Designing a nanobody against an Amycolatopsis FHA domain

An arginine sits on a strand of the target, an FHA domain-containing protein from Amycolatopsis, with hydrophobic side chains and polar loops nearby. Every structure and binding verdict here comes from computation, with no laboratory measurement behind it.

Target, possibly one domain of the protein: MDGAGRARLRELPAAGRLVIGRDAGADVALRHDGAASRSHAEITVGADGHVLADLGSRNGTFHNGERVGEPVPLSPGDLIRCGDTVLAVTSGGTPVSAVDGTTRS

Starting nanobody: QVKLEESGGGLVQAGGSLRLSCAASGRTFSILLMGWFRQTPGKERELVAAIFRGDGFTHYADSVKGRFTISRDNAKSTVYLQMNSLKPEDTAVYYCAAPLKGRPGFYWGPGTQVTVSS

The predicted pose of the binder on its target:
Amino acid sequence: MDGAGRARLRELPAAGRLVIGRDAGADVALRHDGAASRSHAEITVGADGHVLADLGSRNGTFHNGERVGEPVPLSPGDLIRCGDTVLAVTSGGTPVSAVDGTTRS
Amino acid sequence: QVKLEESGGGLVQAGGSLRLSCAASGRTFSILLMGWFRQTPGKERELVAAIFRGDGFTHYADSVKGRFTISRDNAKSTVYLQMNSLKPEDTAVYYCAAPLKGRPGFYWGPGTQVTVSS
Repeated sequence: MDGAGRARLRELPAAGRLVIGRDAGADVALRHDGAASRSHAEITVGADGHVLADLGSRNGTFHNGERVGEPVPLSPGDLIRCGDTVLAVTSGGTPVSAVDGTTRS
Repeated sequence: QVKLEESGGGLVQAGGSLRLSCAASGRTFSILLMGWFRQTPGKERELVAAIFRGDGFTHYADSVKGRFTISRDNAKSTVYLQMNSLKPEDTAVYYCAAPLKGRPGFYWGPGTQVTVSS
């Protein structure tokens, strides 16, 4: 259905956390991204919505081109870069990749 | 502050090409990426392409990869989107975007209409 680059509209679980990384157990898999860390970044549900944090990644996590130091809030349309992967934040807060085949799991 | 203005939209037949331009003015020295988004009525804006200032990394939506090319003219603070092999599904308003400094969200241009007829 949605293979044409359209954003996926999903909400995080109510108490959930999404781990972004190259590791097979990551919630948002960055398979074949050698510049990404195994546990690279996470998105959690906070009091003010979804919050992005870097998990000590080797190459850093970038929010709209700016390196993430302290956890930062997200808005729809924001771009998250981990290694060579770019994810776009949807209206439900779930990131989706605009790069071919990277976050379809 | 940053101001963005798109140009180059229009009506084109399927299979044709257009080149969009986005001129940035104002405090442009701090812009760390620029992107193109598009929107059809009733849907949220979707990322089409982005270019990062630091390493020049480019990123494309799956639906346009191989057909669209984003590029930057550093001397003019201008970003381009070359759109080849256009399809009716590419019909949308195209927006240039640059991020706000230190907070979520983007500066947006007013948008330029691209219409691809079959």

Numbering is sequential along each chain, not antibody-standard. Residues belong to the binder unless marked as the target's. Each mutant is built on, and compared with, the running best, initially the starting nanobody.

1. Q: What do D55R in CDR2 and P104K in CDR3 do? A: The mutant comes out far behind in the prediction, with no reliable pose. D55 forms a salt bridge with target R81, and P104 rests on target P73, L74 and S75. An arginine at 55 could repel the former partner.

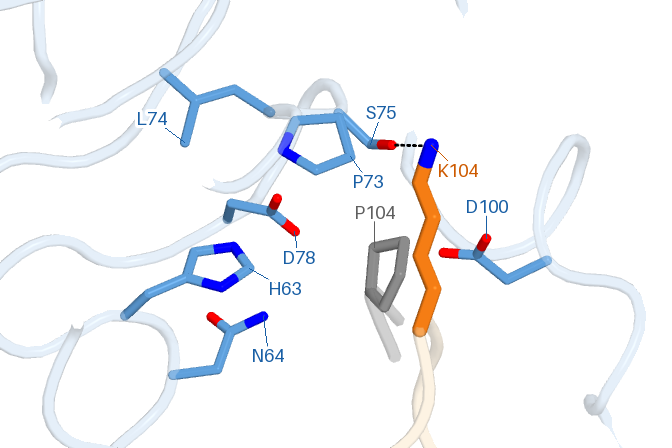
P104K near target P73, L74 and S75, with the old side chain gray, the new orange and target residues blue. The close-ups each come from a single predicted structure, whose polar contacts are dashed; a bond that most other predictions lack is treated as absent in the text.

2. Q: How do A50T and D55T, both in CDR2, fare? A: They are predicted to bind far worse, and the placement is uncertain. A50 only grazes target L79, so the likelier cost is neutral threonine's inability to form the salt bridge.

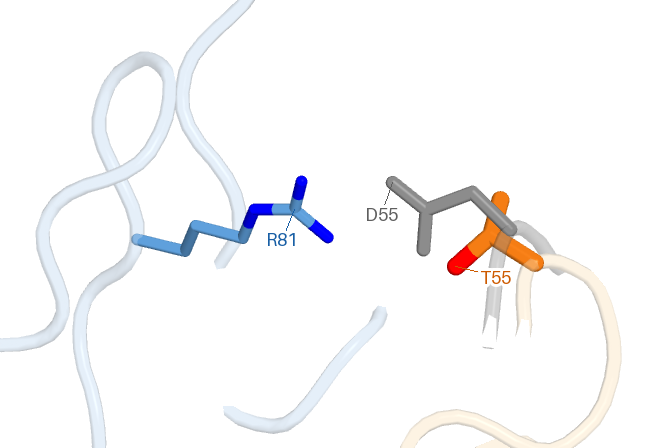
D55T superimposed beside target R81.

3. Q: What about F57Y in CDR2 with R103E in CDR3? A: The pair is computed to be highly unfavorable, leaving no dependable pose. F57 lies against target R81 and D84, while R103 brushes target H63 and N64. Either the added hydroxyl or the charge reversal could be responsible.

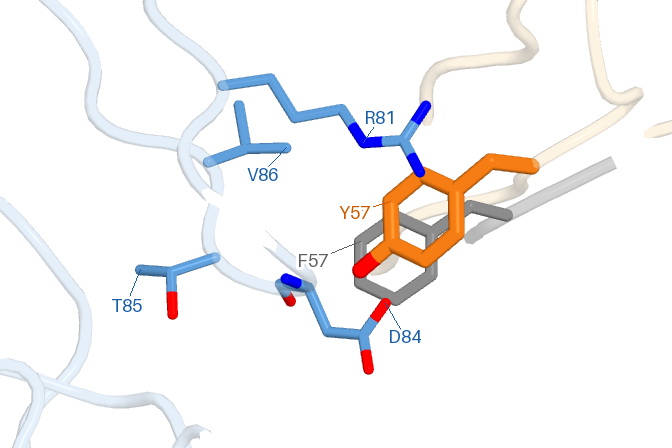
F57Y with target R81, D84 and V86.

4. Q: What follows from F52S in CDR2 with G105Y and F106I in CDR3? A: Predicted binding is far worse, without a settled pose. F52 covers target G65, R81 and V86, a surface serine is probably too small to span. G105 makes a backbone hydrogen bond to target D78, and F106 contacts target N64 and G77 through L79, so several contacts are at stake.

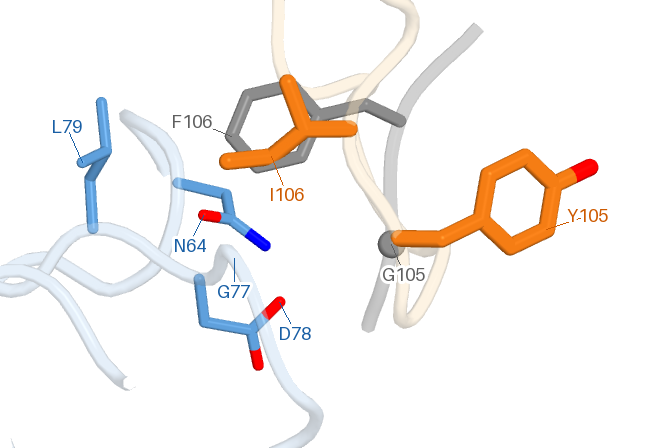
F106I and G105Y near target N64, D78 and L79.

5. Q: How do R53I and G54A in CDR2 perform with P99A in CDR3? A: This mutant comes out ahead in the prediction and becomes the running best, carrying all three forward. Positions 53 and 54 make no lasting target contact before or after, and A99 meets target N64 as proline did. The pose shifts, parting P104 from target P73 and F106 from target D78, and breaking G105's hydrogen bond. These contacts do not explain the gain.

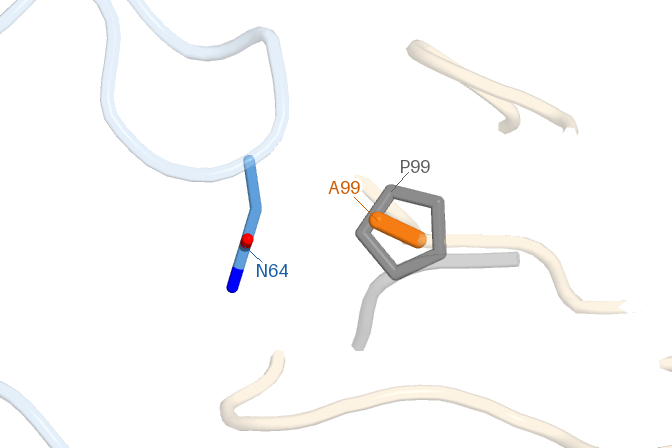
P99A beside target N64.

6. Q: What is the effect of D55S with A99M and G102N in CDR3? A: The prediction puts it far behind, with no trustworthy pose. Serine gives up the salt bridge, methionine may crowd target N64, and asparagine could disturb G102's backbone hydrogen bond to target E66.

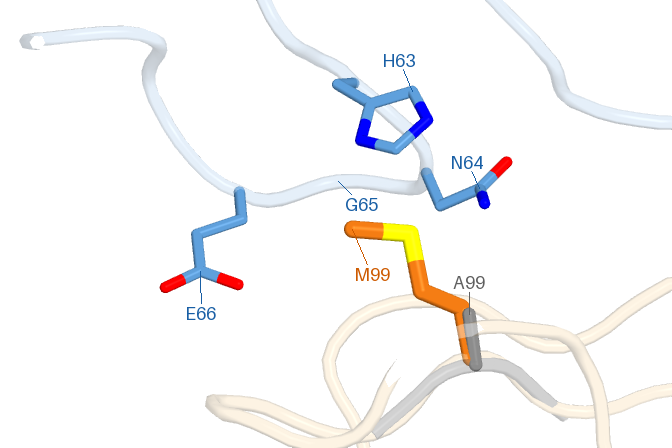
A99M superimposed near target N64, G65 and E66.

7. Q: How does the combination F52W, F57W and G102P behave? A: It is predicted to bind far worse and cannot be placed reliably. Tryptophans may be too bulky where the phenylalanines meet target R81. Proline also restricts the backbone at 102, which bonds to target E66.

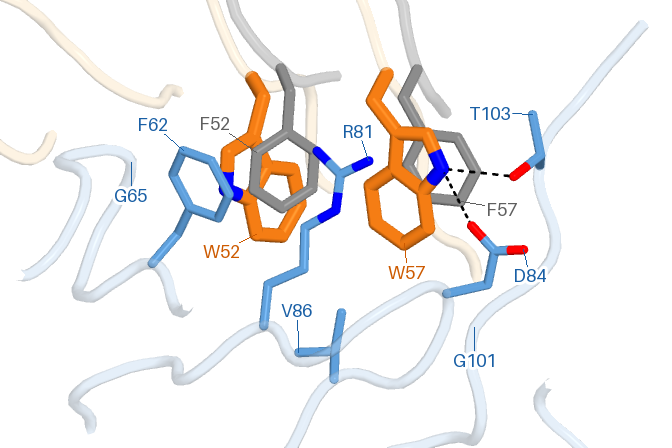
F57W and F52W around target R81, D84 and V86.

8. Q: What happens with D55E, F57L and F106G? A: The set is computed to be strongly unfavorable. In a different pose, neither E55 nor L57 holds a target contact. G106 merely skims target G65, whereas F106 lay on target N64 and L79. Keeping the negative charge at 55 is not enough in this company.

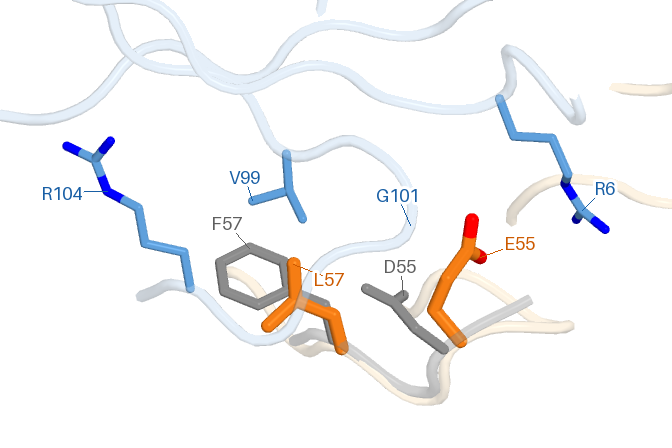
F57L and D55E, overlaid near target R6, V99 and R104.

9. Q: Where do D55Q, F57W and F106S land? A: Far behind in the prediction, with the pose unresolved. Glutamine lacks the charge that pairs with target R81, tryptophan enlarges the neighboring ring, and serine offers target L79 little hydrophobic surface. Any of these could contribute.

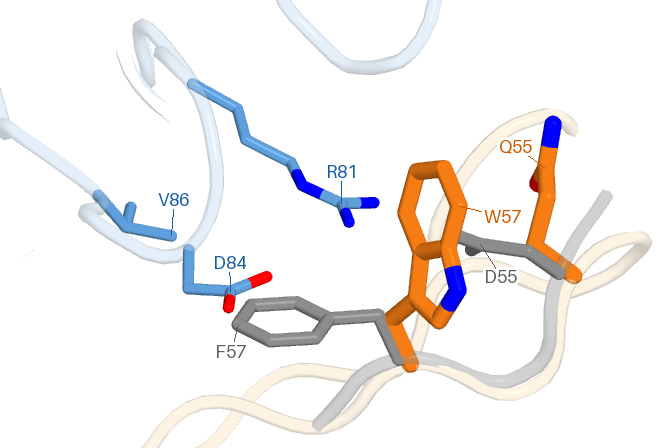
F57W and D55Q superimposed by target R81 and D84.

10. Q: What do F52V, G105S and F106L do together? A: The mutant is predicted to bind far worse, and no credible pose emerges. Valine may not reach across F52's patch of target G65, R81 and V86. G105 only grazes target N64 and D78, though serine could constrain the loop, and leucine shrinks the side chain facing target L79.

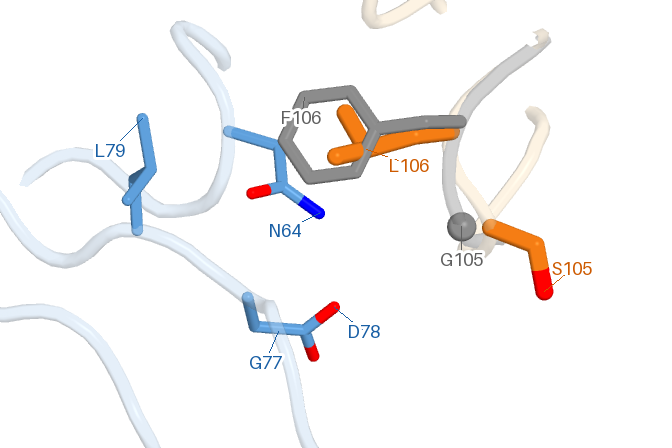
F106L and G105S superimposed near target N64, D78 and L79.

11. Q: How does A54R fare alongside F57Y? A: The computed effect is highly unfavorable. R54, like alanine, finds no steady partner. Y57 keeps the contacts with target R81 and D84 and adds a hydrogen bond to the latter's backbone. As the pose shifts, F106 gains target G77 and D78, but framework E44 loses a hydrogen bond to target S91. The contacts do not clearly account for so large a drop.

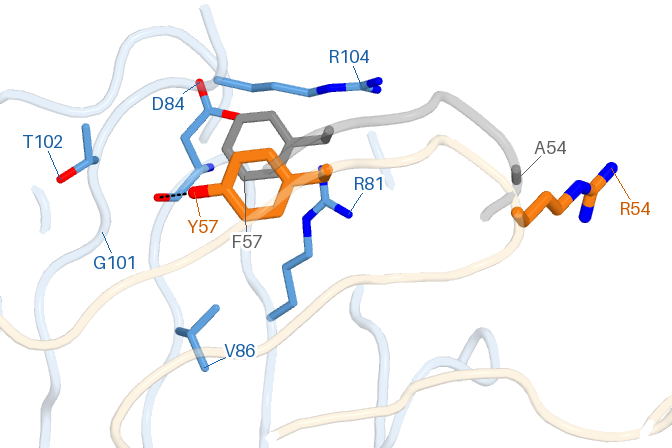
F57Y and A54R near target R81, D84 and V86.

12. Q: What comes of F57R with F106V? A: It falls far behind in the prediction, lacking a reliable pose. Arginine would put positive charge beside target R81, and valine may be too short to replace F106 against target N64 and L79.

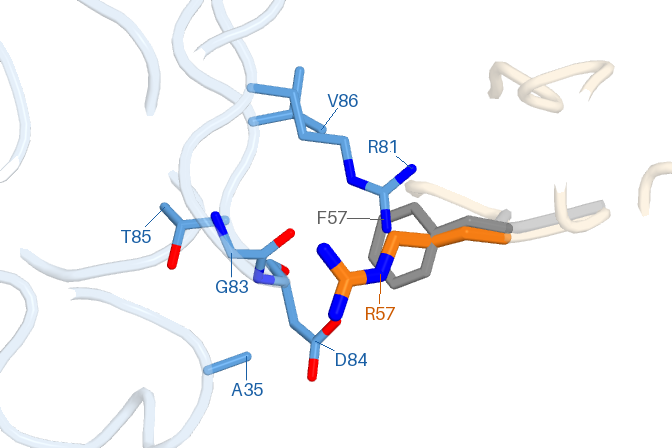
F57R superimposed among target R81, D84 and V86.

13. Q: What about D55V, F57S and F106Y? A: Predicted binding is worse. The binder sits differently: V55 just brushes target V99, S57 has no stable contact, and Y106 moves from target N64 and L79 to target G65 and R81. Losing CDR2's salt bridge and ring plausibly permits the rearrangement.

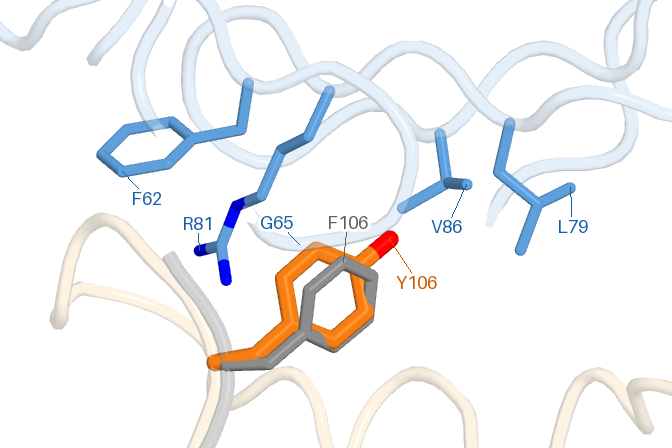
F106Y, overlaid near target G65, L79 and R81.

14. Q: How do A99G and F106L perform? A: The pair is predicted to bind better, and both enter the running best. G99 now only grazes target N64, while L106 keeps that contact but leaves target L79. In the shifted pose, framework F37 reaches target L79 and E44 gains a hydrogen bond to the backbone of target S91. Smaller CDR3 side chains may let the framework settle closer, though neither substitution earns the credit alone. F106L also appears in mutant 10, suggesting that its companions drive that loss.

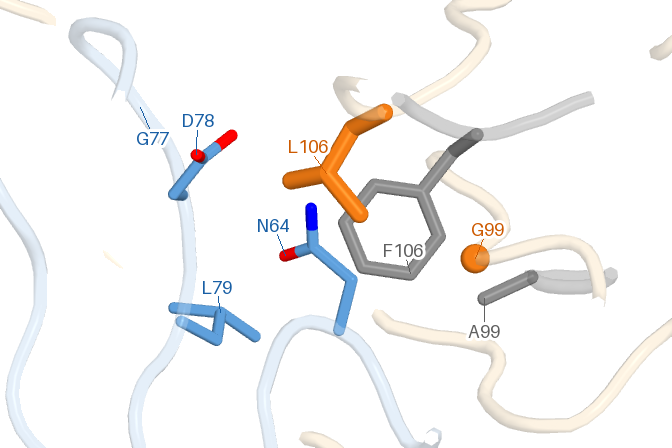
F106L and A99G near target N64 and L79.

15. Q: What is the result of F52M with F57Y? A: The mutant comes out behind in the prediction. The pose shifts, and M52 keeps target R81 but loses target G65 and V86. Y57 retains the ring's contacts and again bonds to the backbone of target D84, apparently without offsetting the lost packing.

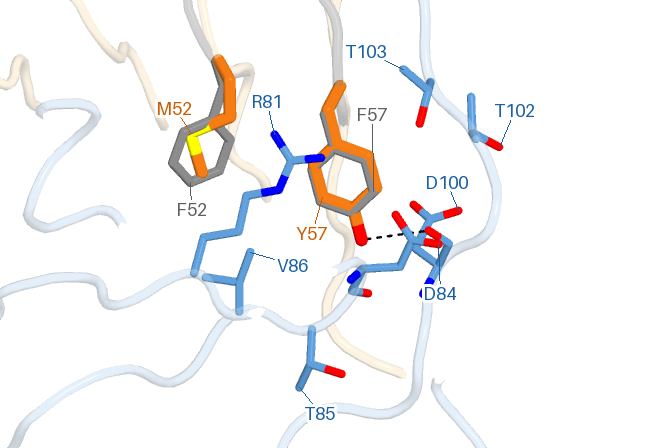
F57Y and F52M, overlaid around target R81, D84 and V86.

16. Q: What do L33W in CDR1 and F57K do? A: They are computed to be strongly unfavorable. W33 retains target N64 and L79, adding a hydrogen bond to the former, but loses target G65. K57 trades ring packing for a positive charge near target R81, a likely penalty. The shifted pose brings L32 to target N64, G105 to target D78 and L106 to target G77, but separates F37 from target L79 and L106 from target N64.

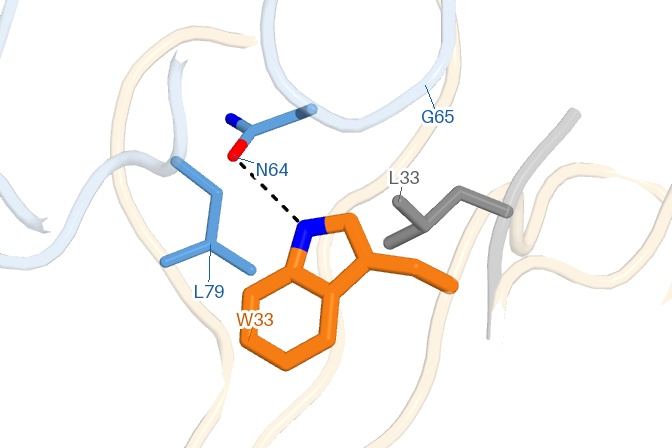
L33W beside target N64, G65 and L79.

The overall best is mutant 14, carrying R53I, G54A, P99G and F106L relative to the start. It is predicted to bind far better than the starting nanobody, with a confidently modelled interface.

Final nanobody: QVKLEESGGGLVQAGGSLRLSCAASGRTFSILLMGWFRQTPGKERELVAAIFIADGFTHYADSVKGRFTISRDNAKSTVYLQMNSLKPEDTAVYYCAAGLKGRPGLYWGPGTQVTVSS

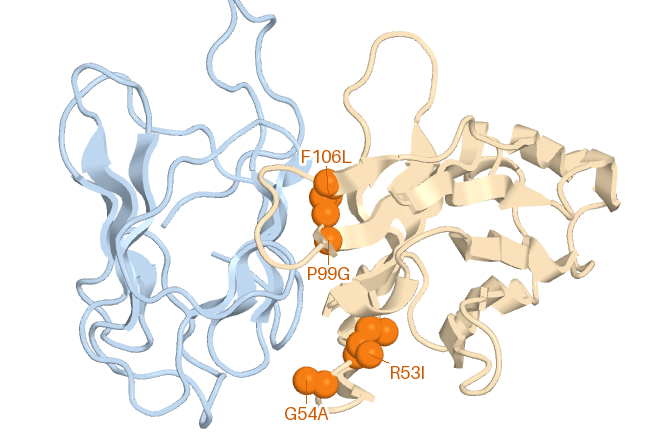
The final complex, with target pale blue, binder pale orange and side chains that differ from the start as orange spheres.

The predictions favor aspartate at 55 to pair with target R81, and phenylalanines at 52 and 57 to pack against that arginine and, respectively, target V86 and D84. Every mutant altering these positions falls behind, although none changes just one residue. The favored design also sets hydrophobic L33, F37 and L47 against target L79, L32 against target G65 and E66, and H59 against target V86. E44 hydrogen-bonds to target S91, and the backbone of G102 to target E66. In CDR3, the predictions favor glycine at 99 together with leucine at 106, beside target N64. They argue against placing positive charge near target R81, resizing the CDR2 rings, or assuming that an extra hydrogen bond compensates for lost packing.